Q: What is the target, and what are we starting from?

A: The target is a bacterial toxin of the BrnT family, or possibly one domain of it. The binder is a nanobody of 117 residues.

Q: Here are the sequences, numbered sequentially along each chain rather than by an antibody scheme.

Target: MEIFEGIDGFQWDVSNIEKNHLKHDVLSSECEEIFFNNPLLVFEDIKHSHHEARYYVLGKTNNNRSLFVVFAVRNKLIRVISARDMSKKERSIYETEAKKNTDV

Starting nanobody: QVQLQESGGGLVQPGGSLRLSCAASGSISSFFLVGWYRQAPGKQRELVAAINDLGLTKYADSVKGRFTISRDNAKNTVYLQMNSLKPEDTAVYYCTAQRPGSKYNYWGQGTQVTVSS

Predicted structure:
């Protein structure tokens, strides 16, 4: 999967901060952390990419919490749409792919 | 084997600027994360700045707005532009890199930055 270019940061407002914190106990800081922790698995969300490209990621926070995060890119900024803990199936996918990339 | 070599450190007055460079022996576009850490005497090594393979950057709060990380894939080099330097920025600065899927960080030997009036 190709990595998009030229991402300048994150777009947060009260709407997406409170939504993810209240619903799933996921902080904006935790969402940002996963983009800097190896491995990060990025997928295009073709089903929901009608007017703007949407993506989802499987990644780990600094405290090893496994997150599933949906985002769009707007004006070179990542806007998190939703964030939650990985499901059992998602954790299995993540662990399988992480083993393929492990450098011993 | 990845080798990282820092340069650009030195002595500078408060308010001054320095540009650190980190030359890599392998292609920097093949790394998940590249960045800069620093360690002052008697303190723990701390993250200064990092840039991932998507181009996202992050900075320590103490350097936001003053430092800029960038990379030049054609020159296999990572840069740290340090402006408005303060005595608190005095430290040995280390370049780091991490391959996709690896928990291991490669480290350079370090370059001294001293900010003193």

Where is the site?

A: It centres on the target's helix residues Phe35 and Phe36 and the following loop, Asn37 to Leu40, together with the N-terminal stretch and nearby strand residues such as Ile78. The nanobody's CDR1 lies against Phe36 and the loop, CDR2 faces a largely hydrophobic patch beside Phe35, and the CDR3 backbone hydrogen-bonds to Asn38. All structures and outcomes here are computed predictions of the interface, not measurements. Each design is compared with the current lead, initially the starting nanobody.

Q: Help me understand how glutamine in place of the binder's Phe32 affects recognition of the target.

A: Predicted recognition suffers. In CDR1, Phe32 rests against the target's Phe36, Asn37, Asn38 and Leu40. With glutamine, no reliable binding pose emerges, so a flexible polar side chain seems a poor substitute for the flat, nonpolar ring.

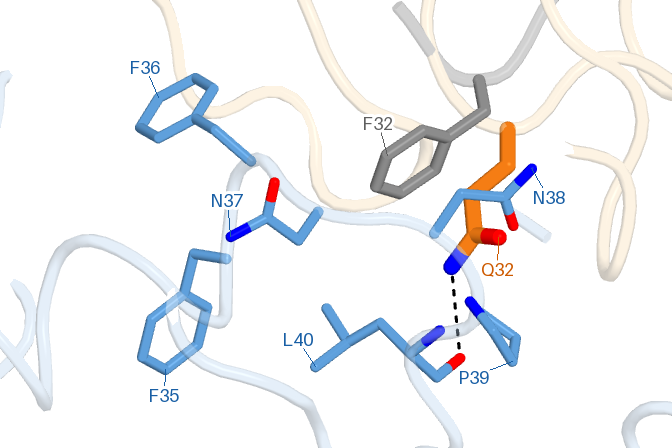
Glutamine in place of binder Phe32 near target Phe36, Asn38 and Leu40, with the old side chain gray, the new one orange and target residues blue. Here and below, any dashes link polar atoms that lie close in one sampled model; some don't hold up in repeat predictions, and the text doesn't count them.

Q: Is a design with serine in place of the binder's Gly101 likely to gain or lose affinity?

A: Likely neither; predicted affinity holds. This CDR3 position hydrogen-bonds to the target's Asn38 through its backbone. Serine keeps that bond and adds contact with the target's Asn101, apparently too little to matter.

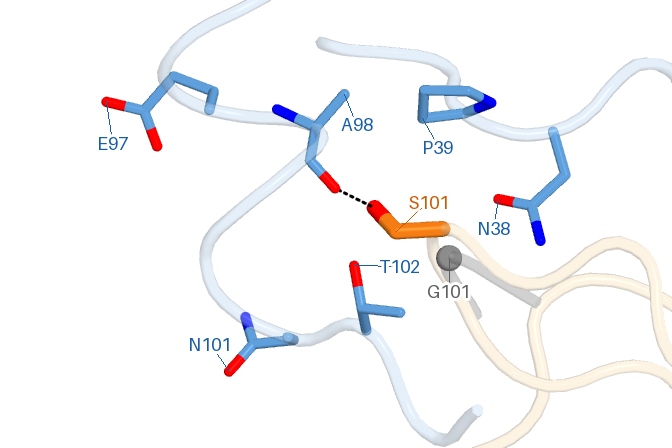
Serine in place of binder Gly101, with target Asn38, Pro39 and Asn101.

Q: Would threonine in place of Leu56 hurt the binder's grip?

A: Yes, it is predicted to weaken binding greatly. Leu56 of CDR2 nestles among the target's Ile7, Gly9, Phe10, Phe35, Phe36 and Ile78. Threonine is shorter and partly polar, so it probably cannot fill this greasy pocket, and the design has no dependable pose.

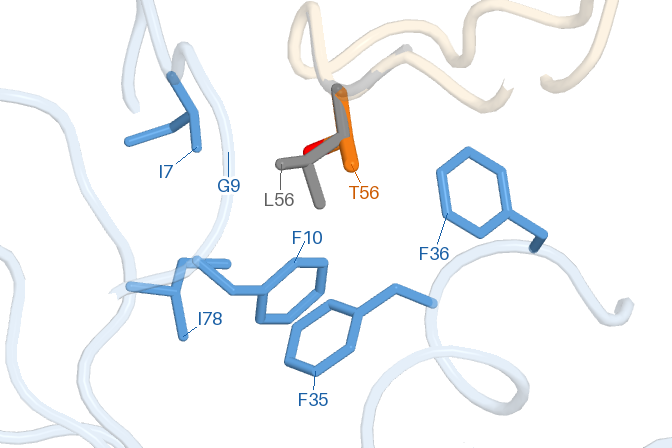
Threonine in place of binder Leu56, laid onto the earlier design's pose, with target Ile7, Phe10, Phe35 and Phe36.

Q: Is binding gained or reduced with tyrosine in place of the binder's Phe32 and leucine in place of its Gly101?

A: Sharply reduced, the prediction says. Phe32's packing and Gly101's backbone bond to the target's Asn38 give way to an uncertain pose. Tyrosine adds a hydroxyl and leucine adds bulk, but this design alone cannot tell us which is responsible.

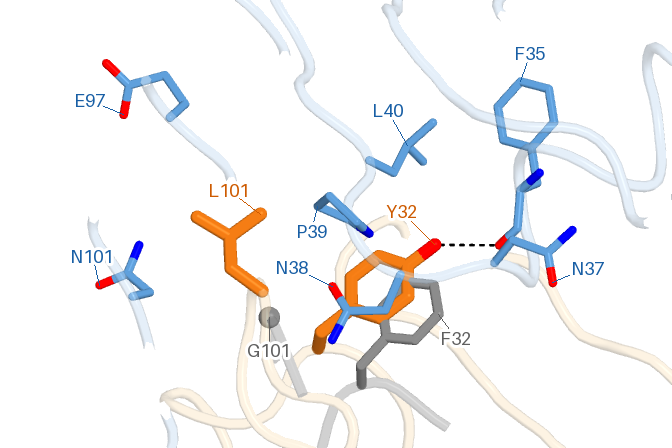
Tyrosine in place of binder Phe32 and leucine in place of Gly101, with target Asn38, Pro39 and Leu40.

Q: How does leucine in place of the binder's Phe32 affect the thermodynamic favourability of binding?

A: It is computed to go down steeply, and no convincing pose remains. Leucine is nonpolar too, so greasiness alone seems insufficient. The surface from the target's Phe36 to Leu40 probably needs the ring's size and flat shape.

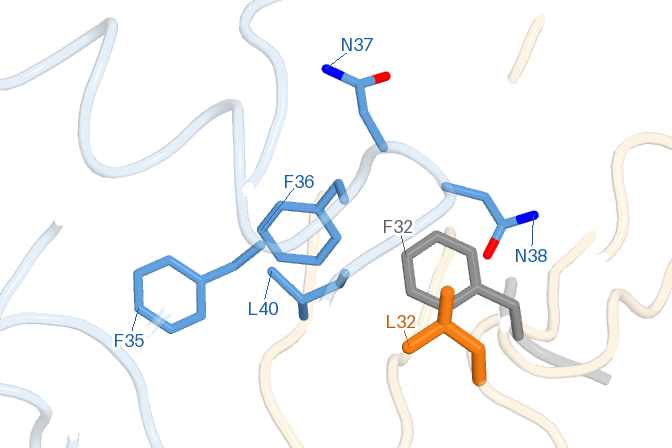
Leucine in place of binder Phe32, with target Phe36, Asn37, Asn38 and Leu40.

Q: Might a design with only leucine in place of the binder's Gly101 bind more poorly?

A: No; predicted binding is similar. The backbone bond to the target's Asn38 survives, and leucine reaches the target's Pro39 and Asn101 without clear benefit. Since leucine is tolerated alone, tyrosine at binder position 32 is the likelier cause of the earlier pair's large loss.

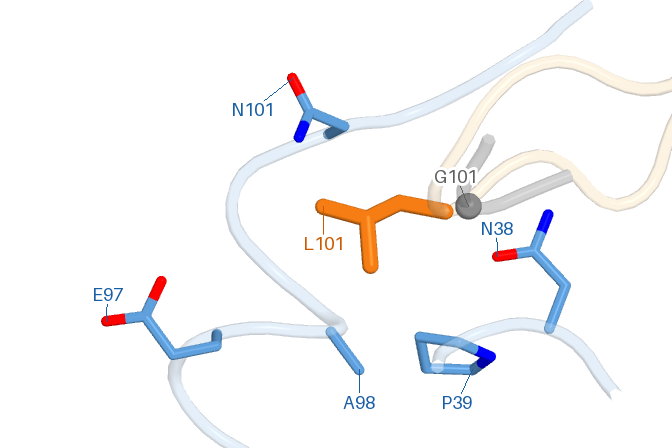
Leucine in place of binder Gly101, with target Asn38, Pro39 and Asn101.

Q: What does tyrosine in place of the binder's Lys103 do to recognition?

A: Recognition is predicted to suffer. This CDR3 lysine has no lasting contact with the target, and tyrosine only grazes the target's Asn38 and Pro39. Binder Leu54 even gains a backbone hydrogen bond with the target's Ile7, so the contacts don't explain the loss.

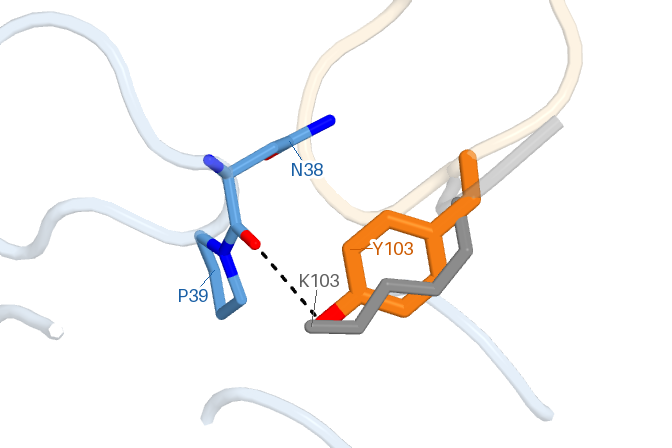
Tyrosine in place of binder Lys103, with target Asn38 and Pro39.

Q: Assess whether glutamine in place of the binder's Leu56 is likely to gain or lose affinity.

A: It is predicted to lose a great deal, leaving no trustworthy pose. Glutamine has the length that threonine lacks, but would put a polar amide among the target's Ile7, Phe10, Phe35 and Phe36. Both results suggest that this pocket wants a nonpolar occupant.

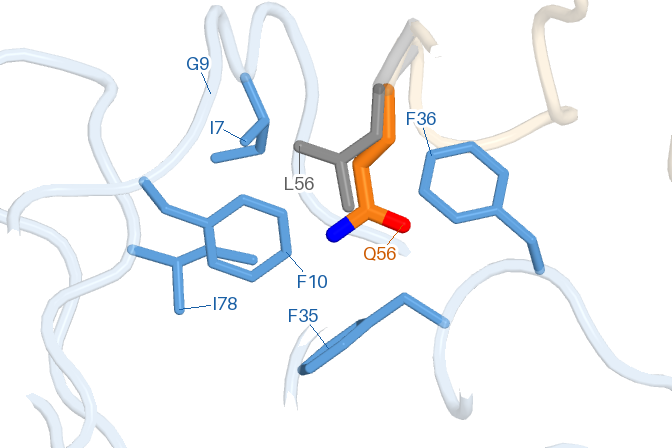
Glutamine in place of binder Leu56, laid onto the earlier design's pose, with target Ile7, Phe10, Phe35 and Phe36.

Q: Would glycine in place of Asp53 hurt the binder's grip?

A: Yes, modelled binding weakens, and the pose becomes uncertain. Asp53 has no consistent target contact to lose, so contacts offer no explanation. Glycine may make CDR2 too flexible to hold its neighbouring side chains in position.

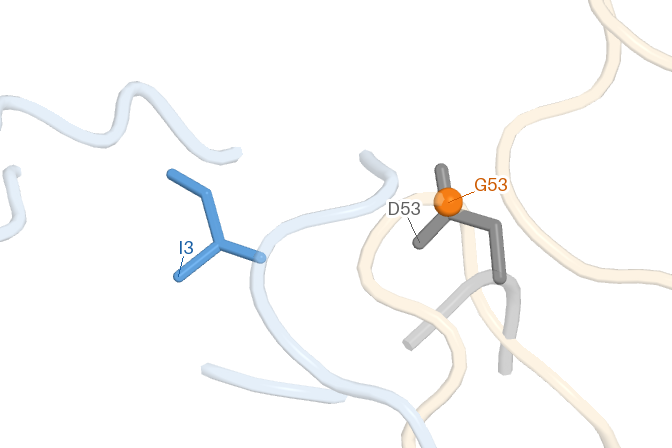
Glycine in place of binder Asp53, with target Ile3.

Q: Is binding gained or reduced with methionine in place of the binder's Leu54?

A: Gained, by prediction. In CDR2, Leu54 lies against the target's Phe4 and Phe35. Methionine keeps both contacts and also reaches the target's Met1. Its longer, unbranched side chain plausibly moulds better to this hydrophobic surface. This design becomes the current lead.

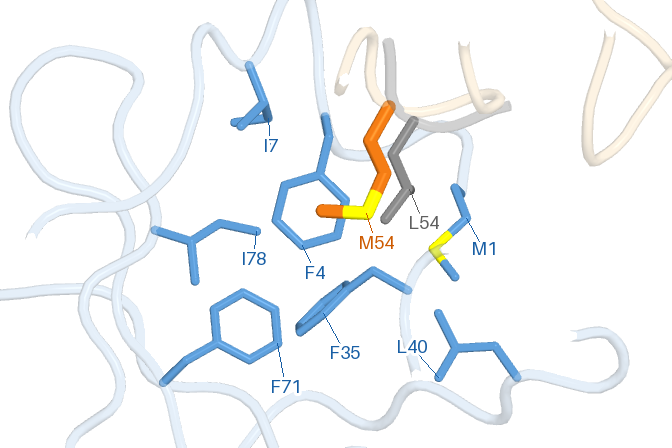
Methionine in place of binder Leu54, with target Met1, Phe4 and Phe35.

Q: How does tryptophan in place of the binder's Leu33 affect the favourability of binding?

A: It goes down in the prediction. In the current lead, Leu33 of CDR1 only brushes the target's Phe36, and the much larger tryptophan does no more. Binder Ala50 gains contact with that Phe36, and binder Gln98 a hydrogen bond to the target's Asn38, so the contacts leave the decline unexplained.

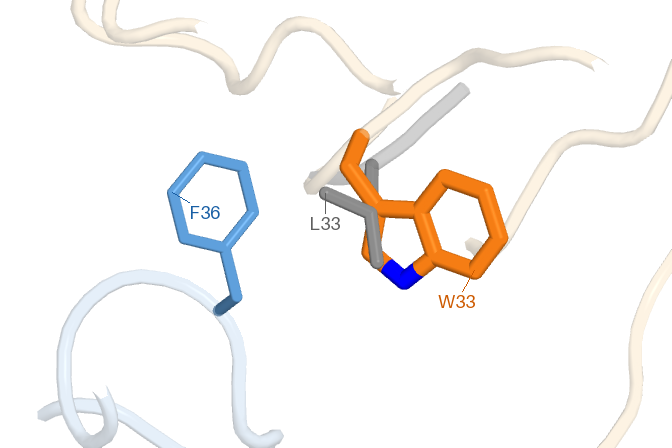
Tryptophan in place of binder Leu33, with target Phe36.

Q: Might aspartate in place of the binder's Gly55, together with phenylalanine in place of its Gly101, give poorer binding?

A: No; better binding is expected. Gly55 of CDR2 hardly meets the target's Ile7, whereas aspartate sits against the target's Gly6 and hydrogen-bonds to its backbone. Phe101 keeps the backbone bond to the target's Asn38 and spreads its ring over the target's Pro39, Leu41 and Asn101. Binder Gln98 also gains a hydrogen bond to Asn38. Either mutation could account for the gain, and both join Met54 in the current lead.

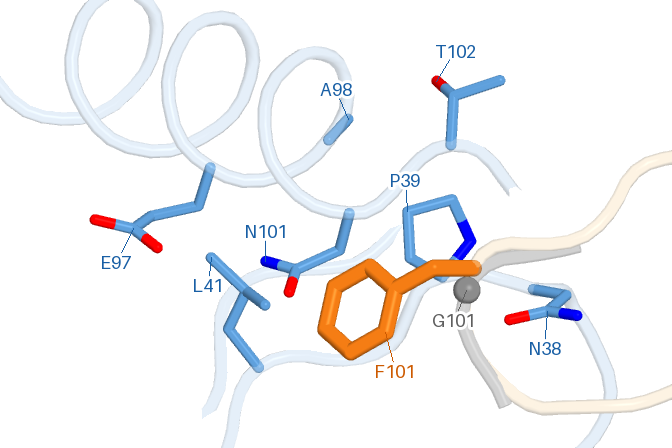
Phenylalanine in place of binder Gly101, with target Asn38, Pro39, Leu41 and Asn101.

Q: Could you explain the effect on recognition of tyrosine in place of the binder's Arg99?

A: Predicted recognition looks essentially the same. This CDR3 residue bonds to the target's Asn38 through its backbone, which tyrosine does equally well. Binder Gln98 loses its hydrogen bond to Asn38 at no evident cost. The current lead keeps arginine.

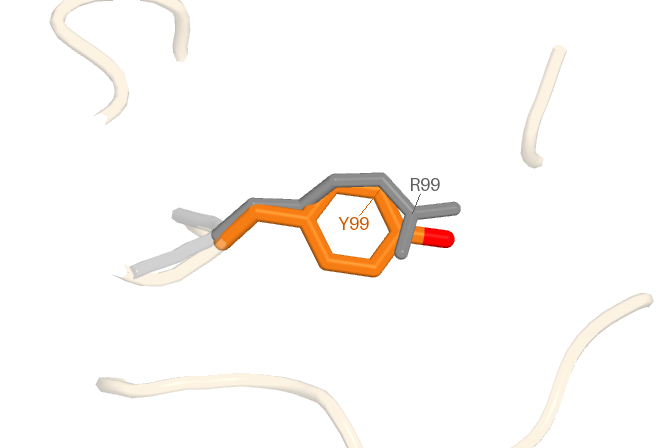
Tyrosine in place of binder Arg99, with no target residue close enough to be drawn.

Q: Is phenylalanine in place of the binder's Asp53 likely to gain or lose affinity?

A: It is predicted to gain affinity. In the current lead, Asp53 touches the target's Met1; phenylalanine instead lies against the target's Leu40, a natural partner for a nonpolar ring. Binder Met54 also gains the target's Phe71 and Ile78, and binder Leu33 settles onto the target's Phe36. Where glycine offers no side chain, the ring may help seat the whole loop. This design becomes the current lead.

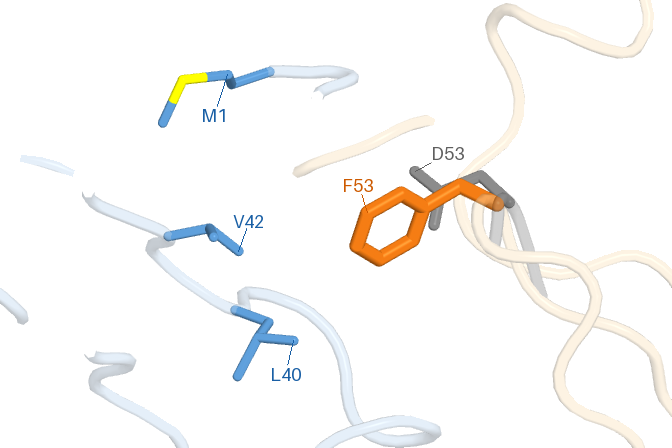
Phenylalanine in place of binder Asp53, with target Met1, Leu40 and Val42.

Q: Would leucine in place of Ile28 hurt the binder's grip?

A: No, modelled binding holds steady. Neither side chain at this CDR1 position keeps contact with the target. A salt bridge between the binder's framework residue Arg71 and the target's Glu5 disappears without apparent penalty. The mutation is not carried forward.

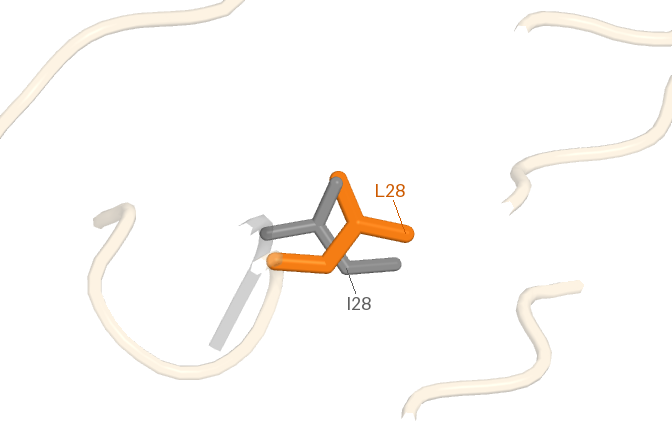
Leucine in place of binder Ile28, with no target residue near enough to be drawn.

Q: Is binding gained or reduced with lysine in place of the binder's Phe32?

A: Predicted binding is greatly reduced, with no credible pose. Lysine brings a charge and a flexible chain where the ring covers the target's Phe36, Asn37, Asn38 and Leu40. Like the other replacements here, it suggests a close fit specific to phenylalanine.

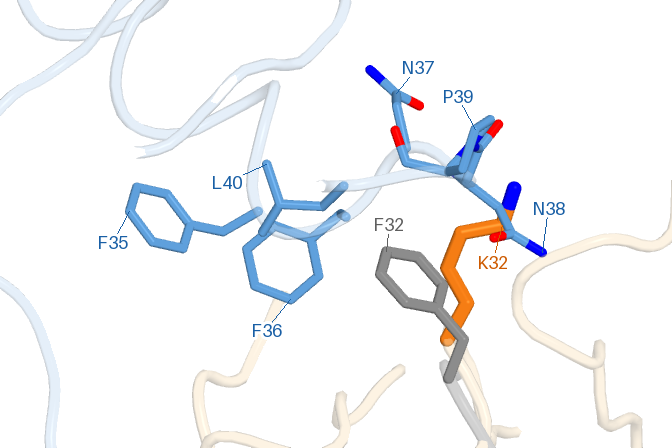
Lysine in place of binder Phe32, laid onto the earlier design's pose, with target Phe36, Asn38 and Leu40.

Q: How is the favourability of binding affected by glutamate in place of the binder's Ser30 and glycine in place of its Asp55?

A: It is computed to be about unchanged. Position 30 in CDR1 has no stable target contact either way. Glycine gives up the hydrogen bond to the target's Gly6 and only skims its Ile7, and the bridge from binder Arg71 to target Glu5 is lost. This hints that Phe101 matters more than Asp55 in their joint gain, though the other mutations now present prevent a clean comparison. The current lead stays.

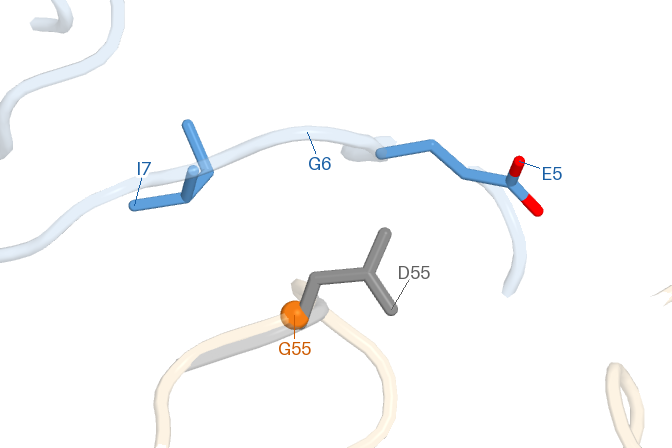
Glycine in place of binder Asp55, with target Glu5, Gly6 and Ile7.

Q: Might leucine in place of the binder's Ile28, combined with glutamate in place of its Ser30, give poorer binding?

A: No; similar binding is expected. Neither position engages the target steadily, before or after. Binder Arg71 again loses its salt bridge to the target's Glu5, which suggests that the bridge contributes little. Neither mutation is kept.

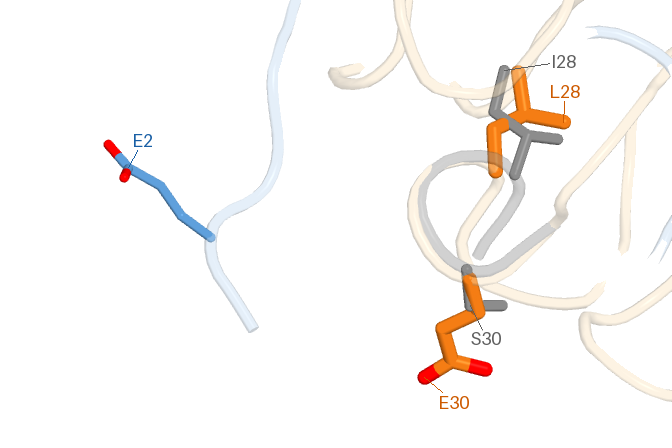
Leucine in place of binder Ile28 and glutamate in place of Ser30, with target Glu2.

Q: How does threonine in place of the binder's Ser30 affect recognition?

A: It looks essentially the same in the prediction. Like serine, threonine makes no persistent contact with the target, so its extra methyl group presumably has nothing to act on. The current lead keeps serine.

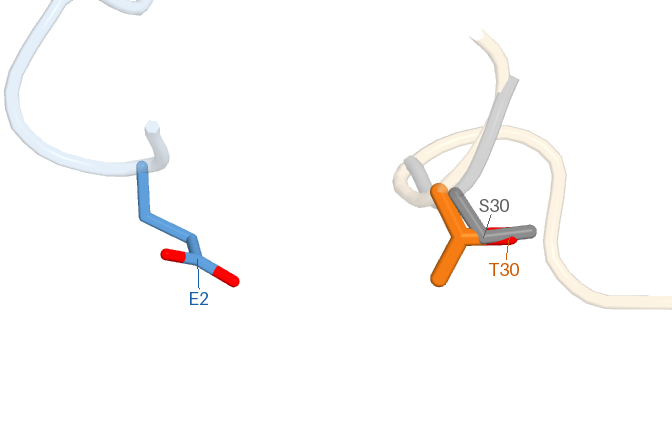
Threonine in place of binder Ser30, with target Glu2.

Q: Which design comes out best overall?

A: The one with phenylalanine in place of Asp53, methionine in place of Leu54, aspartate in place of Gly55 and phenylalanine in place of Gly101. It is predicted to bind far better than the starting nanobody, with a confidently modelled interface.

Its sequence is: QVQLQESGGGLVQPGGSLRLSCAASGSISSFFLVGWYRQAPGKQRELVAAINFMDLTKYADSVKGRFTISRDNAKNTVYLQMNSLKPEDTAVYYCTAQRPFSKYNYWGQGTQVTVSS

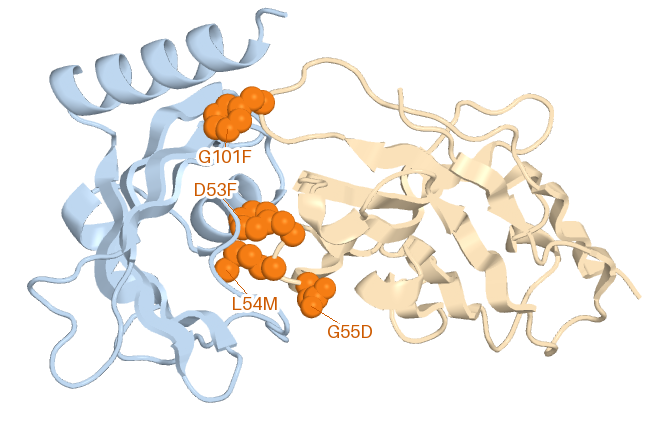
The whole final complex, with the target pale blue, the binder pale orange and the side chains that differ from the start as orange spheres.

Q: What does this target want from a binder?

A: The predictions favor a hydrophobic core built on two binder residues. Phe32 covers the target's Phe36 to Leu40, and Leu56 fills the pocket lined by the target's Ile7, Phe10, Phe35, Phe36 and Ile78. Beside them, they favor a phenylalanine at binder position 53 against the target's Leu40, and a flexible, nonpolar methionine at 54 reaching the target's Phe4, Phe35, Phe71 and Ile78.

Backbone hydrogen bonds supply much of the polar contact: binder Asn52 bonds to the backbone of the target's Phe35, and the backbone of binder residues 99, 101 and 102 bonds to the target's Asn38. Binder position 101 accepts several side chains. Phenylalanine there, reaching the target's Pro39 and Leu41, probably helps, although it only appears alongside Asp55, which itself looks dispensable. Binder positions 28 and 30, the side chain at 99 and the Arg71 salt bridge seem to matter little.

The predictions argue against replacing the binder's Phe32, even with leucine and probably with tyrosine, and against polar residues at 56. They also disfavor glycine at 53, tryptophan at 33 and tyrosine at 103, so added aromatic bulk looks useful only where the target offers a surface for it to rest on.